Residue replacements in a minibinder for a DUF427 domain-containing protein

Our target is a DUF427 domain-containing protein, with this sequence: MKAVWKGATLAESEKTAVVENNHYFPPDSINKEYFRGSDKHTICPWKGKASYYHIIVGDQLNADAAWYYPAPKKAAAHIKNYLAFWHGVEVRE

The minibinder starts as: GEEEELYEELMTFSGEERNELYSELKEEARRQGFEPAPPAEGFAYYFRVIPRRAAEIVRENAARRR

Here is the predicted structure of the unmutated complex.
């Protein structure tokens, strides 16, 4: 699996976890140069509190386009710190 | 409450079972003319847009596994 935006490979792994039809990428498969911390948070009743990253490729910004669970609830412990993508990020083989 | 009970039922499922259930909810919503959930919302979206059917599907799946 690859996560691609504006021609940049944001993450690549053969070992993603699929939860709610989202591919969650292991933290060691992330190209960190493309990410900036965001203050956005959301609460999932069964996964816990999600934190977000902005994605930046060159001078192009995709705000809050990735999320992860740094302290997940028990049922989502297997995706702790895994990154999932939206907002036009392509996830493909 | 009602939503809390549904999430408690979801927690009785394995990860694979929850993924199968999620696909069933997605298909049911599609049949009713709803778009797929925004990726960050997941189950919460389907519990909101098809609340009665979602509850039925979750409970039927839970009963089948007992």
């Amino acid at each position: 699996m690859k996560a691609v935006w504006k021609g940049a490979t944001l993450a690549e792994s053969e070992k993603t976890a699929v939860v709610e039809n989202n591919h969650y990428f292991p933290p060691d498969s992330i190209n960190k140069e493309y990410f900036r911390g965001s203050d956005k948070h959301t609460i999932c009743p069964w996964k816990g509190k999600a934190s977000y990253y902005h994605i930046i490729v060159g001078d192009q910004l995709n705000a809050d386009a990735a999320w992860y669970y740094p302290a997940p609830k028990k049922a989502a412990a297997h995706i702790k710190n895994y990154l999932a993508f939206w907002h036009g990020v392509e996830v493909r083989e | 409450g009602e939503e809390e009970e549904l999430y408690e039922e979801l927690m009785t499922f394995s990860g694979e079972e929850r993924n199968e259930l999620y696909s069933e909810l997605k298909e049911e919503a599609r049949r009713q003319g709803f778009e797929p959930a925004p990726p960050a919302e997941g189950f919460a979206y389907y519990f909101r847009v098809i609340p009665r059917r979602a509850a039925e599907i979750v409970r039927e799946n839970a009963a089948r596994r007992r």

Every structure and every effect on binding here is inferred by computation, not measured.

1. With phenylalanine in place of the binder's Tyr46, the mutant is predicted to bind more loosely than its parent, the starting design. This helix 3 tyrosine has no lasting contact with the target, yet removing its hydroxyl leaves the binding pose uncertain. The contacts don't explain why.

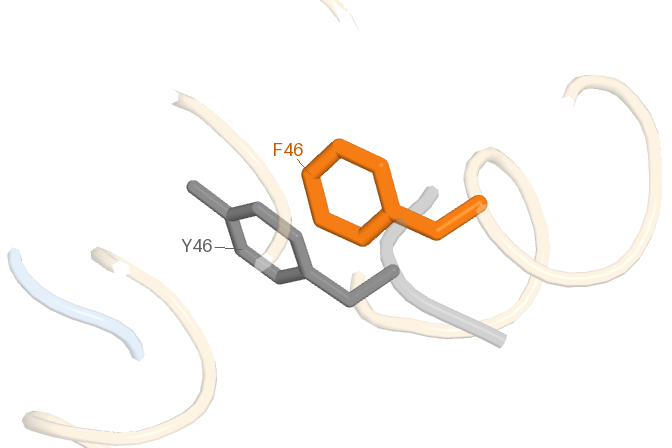
Phenylalanine in place of Tyr46, with the old side chain gray and the new one orange; target residues, blue in close-ups, are too distant to appear. Only one of the repeated predictions is pictured each time, with dashes for its possible hydrogen bonds; some don't hold up in repeat predictions, and the text doesn't count them.

2. Aspartate in place of Ser23, with leucine in place of Phe43, loosens the predicted hold. Ser23, in helix 2, only grazes the target's Asn21. Phe43, in helix 3, rests against the target's Glu20 and Trp46 and makes a backbone hydrogen bond to Glu20. The mutant cannot be placed reliably; we may suspect the lost ring, but cannot separate the two replacements.

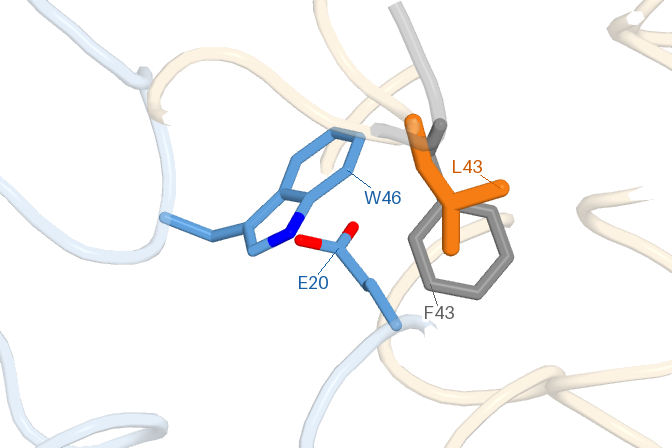
Leucine in place of Phe43, beside the target's Glu20 and Trp46.

3. For histidine in place of Arg18 and proline in place of Ala40, computed binding strength seems level with the parent's. In helix 2, Arg18 brushes the target's Trp46 and Ala75, whereas histidine settles against Trp46. In the loop, Ala40 skims the target's Tyr52 and Trp67, whereas proline lies against Trp67 and Trp86. These closer contacts bring no net gain, so the parent stays.

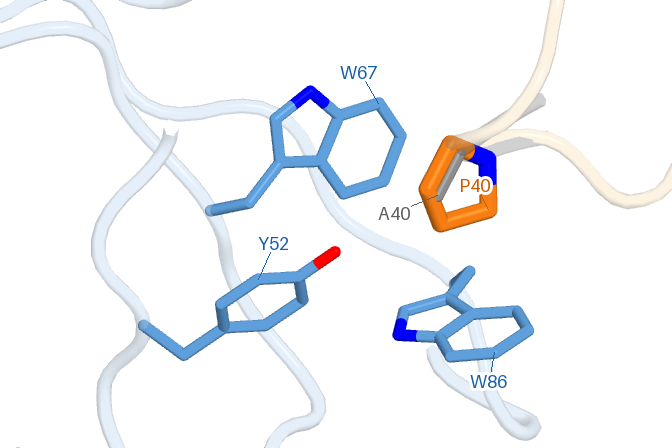
Proline in place of Ala40, with the target's Tyr52, Trp67 and Trp86.

4. With glycine in place of Met11, the binder is expected to be on par with the parent. This helix 1 methionine leans on the target's Trp46 and Ala75; glycine keeps only a faint touch on Ala75. The binder's Pro39 also loses the target's Trp67, while its Arg18 gains a hydrogen bond to the Ala75 backbone, perhaps compensating. We keep methionine.

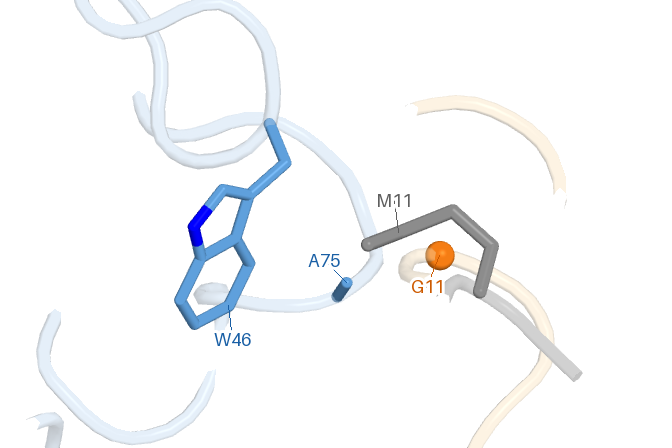
Glycine in place of Met11, near the target's Trp46 and Ala75.

5. Valine in place of Phe43 weakens the modelled grip. Where phenylalanine meets the target's Glu20 and Trp46, valine gives no dependable pose. Position 43 now changes alone, suggesting that a short, branched side chain cannot supply the ring's reach and flat surface.

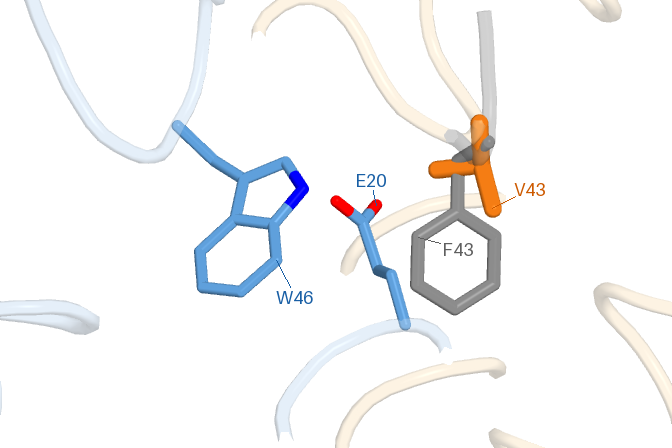
Valine in place of Phe43, beside the target's Glu20 and Trp46.

6. For alanine in place of Leu25 and isoleucine in place of Ala29, predicted binding strength is far lower than the parent's. Neither helix 2 residue steadily touches the target, yet the mutant's placement becomes doubtful. Shrinking one side chain and enlarging another a turn away may disturb the binder's own packing.

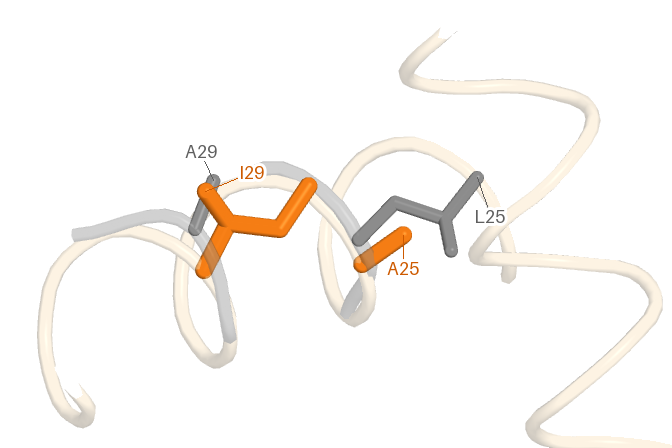
Alanine in place of Leu25 and isoleucine in place of Ala29, overlaid on the parent's pose, with no target residue nearby.

7. With leucine in place of both Tyr7 and Lys26, we expect a looser binder than the parent. Tyr7, in helix 1, lies against the target's Pro45 and Trp46, while Lys26, in helix 2, just reaches the target's Asn21. No convincing pose remains. Aromatic rings pair well with proline and tryptophan, though either replacement could be responsible.

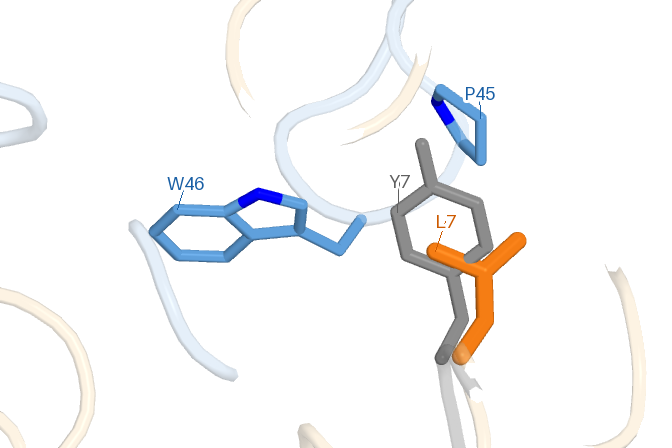
Leucine in place of Tyr7, with the target's Pro45 and Trp46.

8. Tyrosine in place of Gly42 makes the predicted hold far looser. This loop glycine, just before Phe43, scarcely meets the target's Glu20, and the mutant has no reliable pose. There may be no room for a ring, or the loop may need backbone angles that favor glycine.

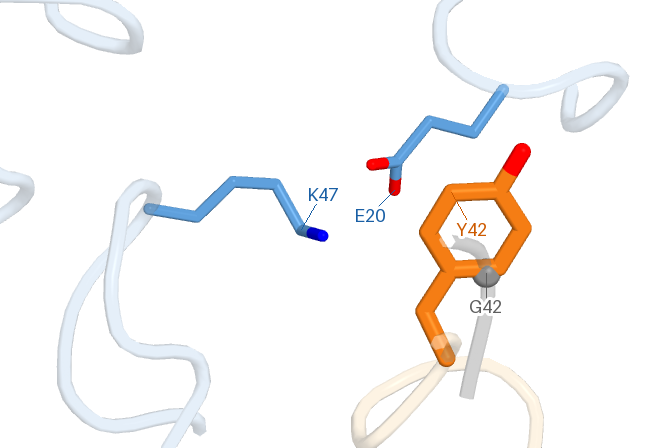
Tyrosine in place of Gly42, near the target's Glu20 and Lys47.

9. For arginine in place of Gly42, computed affinity falls far below the parent's. A positive charge beside the target's Glu20 looks attractive, but glycine's light contact gives way to an uncertain complex. Space or backbone shape probably matters more than charge here.

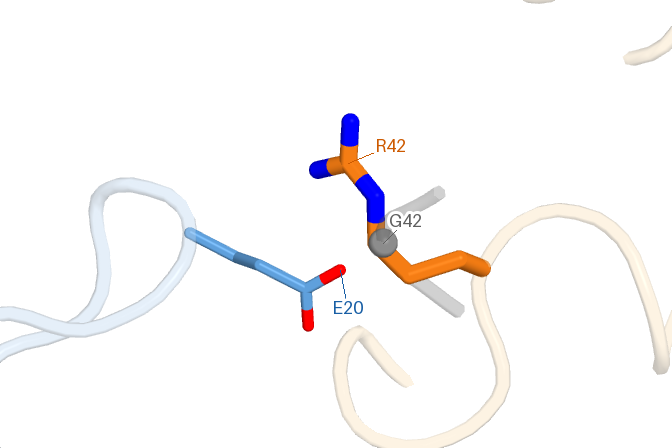
Arginine in place of Gly42, near the target's Glu20.

10. With alanine in place of Tyr7, the mutant is predicted to bind less tightly than the parent. Its position on the target is unclear, presumably because a methyl group cannot cover the target's Pro45 and Trp46 as tyrosine does. Our parent is still the starting design.

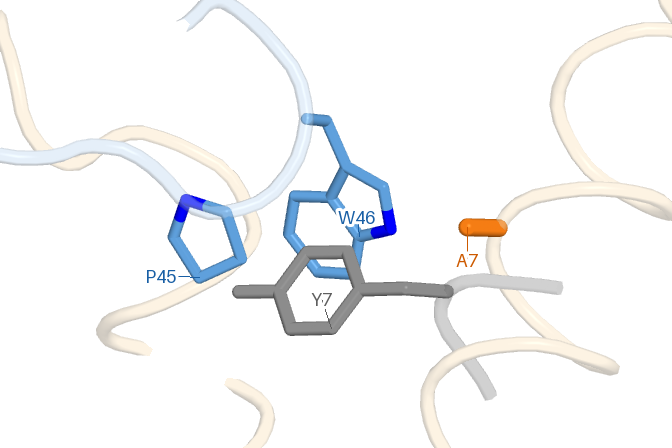
Alanine in place of Tyr7, with the target's Pro45 and Trp46.

11. Arginine in place of Ser23 tightens the modelled hold. Serine's glancing contact with the target's Asn21 disappears, and arginine finds no steady partner on the target. Elsewhere on helix 2, however, Arg18 gains a hydrogen bond to the backbone of the target's Ala75. The benefit may be indirect, since arginine favors a helix more than serine does. This mutant becomes the parent.

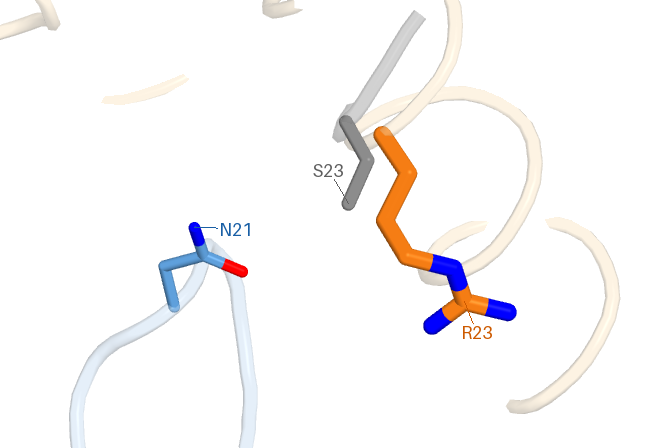
Arginine in place of Ser23, near the target's Asn21.

12. For histidine in place of Gly42, predicted binding strength is far lower than the new parent's. Again, exchanging the glycine that brushes the target's Glu20 leaves no trustworthy pose. Three chemically different side chains have now fared alike, which points to a need for glycine's smallness or flexibility.

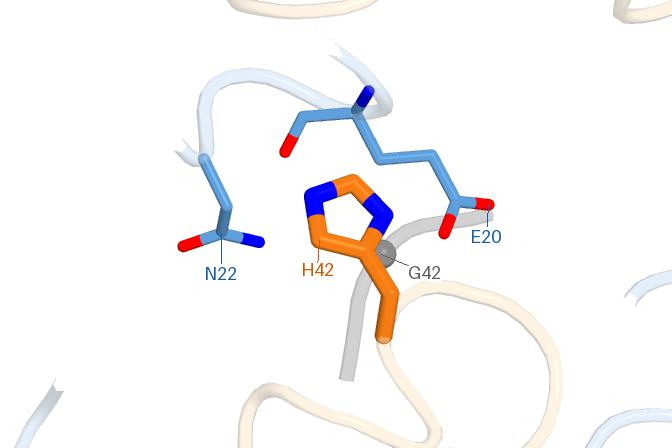
Histidine in place of Gly42, near the target's Glu20 and Asn22.

13. With leucine in place of Tyr7, this time alone, the binder is expected to be far looser than the parent. The ring that covers the target's Pro45 and Trp46 is gone, and the pose is unresolved. Taken with the alanine mutant, this suggests that hydrophobicity alone is not enough here.

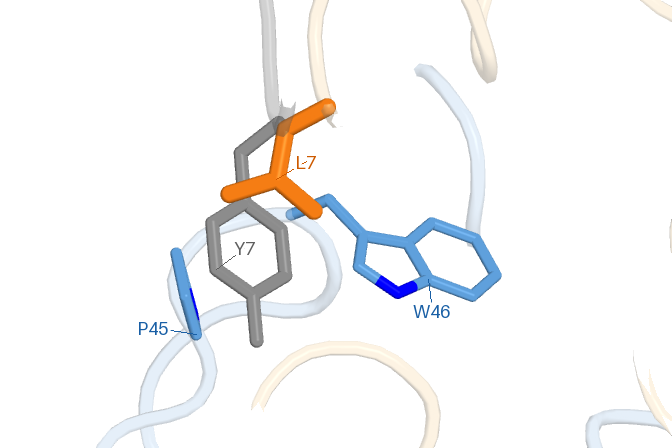
Leucine in place of Tyr7, beside the target's Pro45 and Trp46.

14. Methionine in place of Pro39 loosens the computed hold. This loop proline nestles against the target's Trp67 and Trp86, and its backbone hydrogen-bonds to the target's Asn22. Methionine retains only the Trp86 contact. Proline's rigid ring probably does two jobs, fitting the tryptophans and positioning the backbone for that bond.

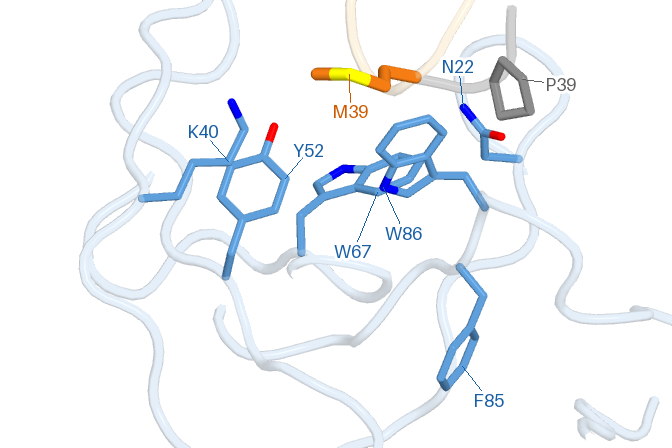
Methionine in place of Pro39, among target residues including Asn22, Trp67 and Trp86.

15. For phenylalanine in place of Met11, modelled affinity is far below the parent's. Methionine rests on the target's Trp46 in this parent, while the mutant cannot be placed with confidence. Since glycine is tolerated in the starting design, the likelier problem is a rigid ring crowding a space that flexible methionine fits.

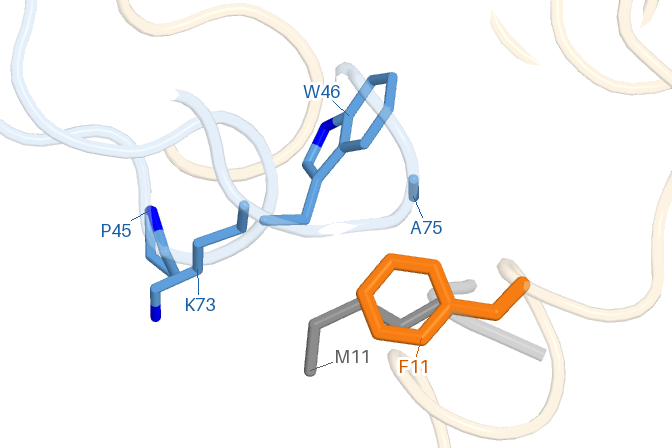
Phenylalanine in place of Met11, with the target's Pro45, Trp46, Lys73 and Ala75.

16. With methionine in place of Phe13 and alanine in place of Arg23, the binder is predicted to be tighter than the parent. Neither loop position 13 nor helix position 23 keeps contact with the target, before or after, so the contacts offer no explanation. Alanine, like arginine, suits a helix, but we cannot credit either replacement alone. Both carry forward.

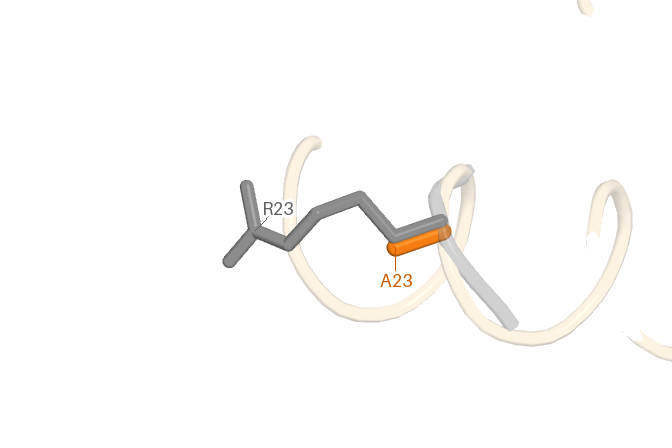
Alanine in place of Arg23, with no target residue close enough to show.

17. Proline in place of Ala40 makes the predicted hold far tighter. In this parent, alanine already sits against the target's Trp67 and Trp86. Proline keeps both partners, and the binder's Met11 regains the target's Ala75. Consecutive prolines plausibly stiffen the loop and offer the tryptophans more surface. The level result in mutant 3 may reflect its accompanying histidine or its different parent. We keep the proline.

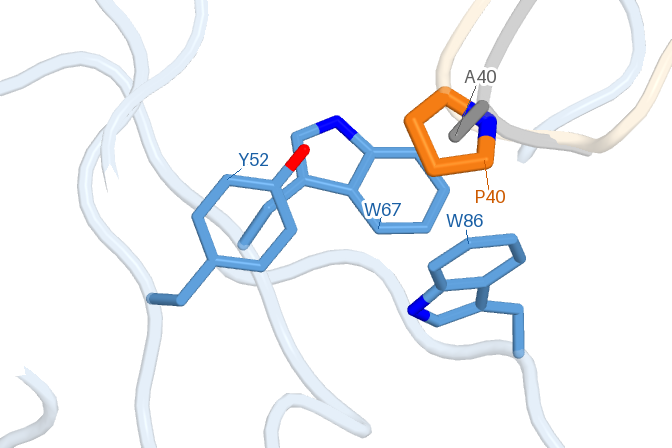
Proline in place of Ala40, beside the target's Tyr52, Trp67 and Trp86.

18. For alanine in place of Leu10 and glutamate in place of Pro39, computed binding strength is far lower than the parent's. Leu10, in helix 1, presses on the target's Trp46, and Pro39 engages the target's Asn22, Trp67 and Trp86. The mutant has no credible pose. Trimming one nonpolar contact and putting charge into another could each hurt, though only position 39 has been tested alone.

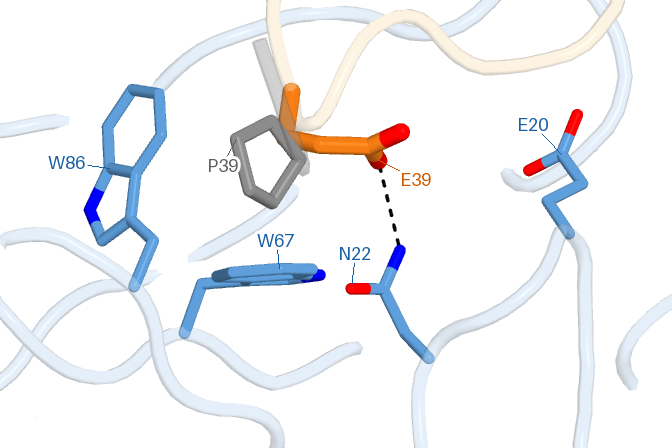
Glutamate in place of Pro39, with the target's Glu20, Asn22, Trp67 and Trp86.

The best design is mutant 17, carrying methionine in place of Phe13, alanine in place of Ser23 and proline in place of Ala40. It is predicted to bind far more tightly than the starting design, with a confidently modelled interface.

Its sequence is: GEEEELYEELMTMSGEERNELYAELKEEARRQGFEPAPPPEGFAYYFRVIPRRAAEIVRENAARRR

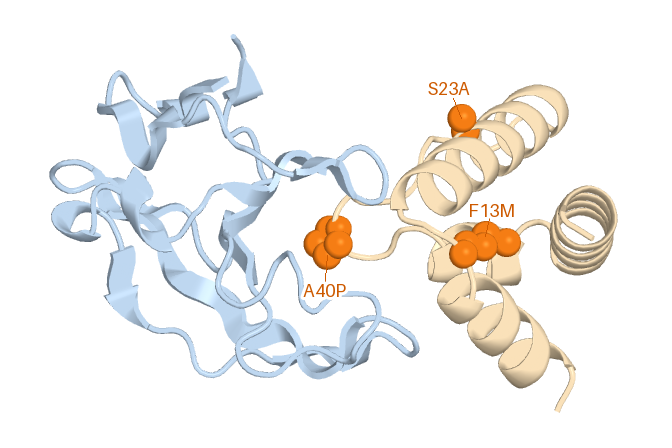
The whole final complex, with the target pale blue, the binder pale orange and the side chains that differ from the start as orange spheres.

So what does this target want? The predictions favor well-fitted nonpolar contact with its tryptophans. Around the target's Trp46, that means aromatic rings at binder positions 7 and 43, supported by Leu10 and the flexible, more dispensable Met11. Against the target's Trp67 and Trp86, it means prolines at binder positions 39 and 40, with glycine kept at 42.

Hydrogen bonds complete the modelled interface. The binder's Arg18 and Asn19 reach the target backbone at Ala75 and Val18, and the binder backbone at Pro39 and Phe43 reaches the target's Asn22 and Glu20. The binder's Tyr22 lies against the target's Glu20 and Asn21, although it and Asn19 are never varied.

The predictions argue against aliphatic side chains at binder positions 7 and 43, a bulky ring at 11, large side chains at 42 and giving up Pro39. They also favor keeping the binder's Tyr46 and its Leu25 and Ala29 pair, even though these make no steady contact with the target.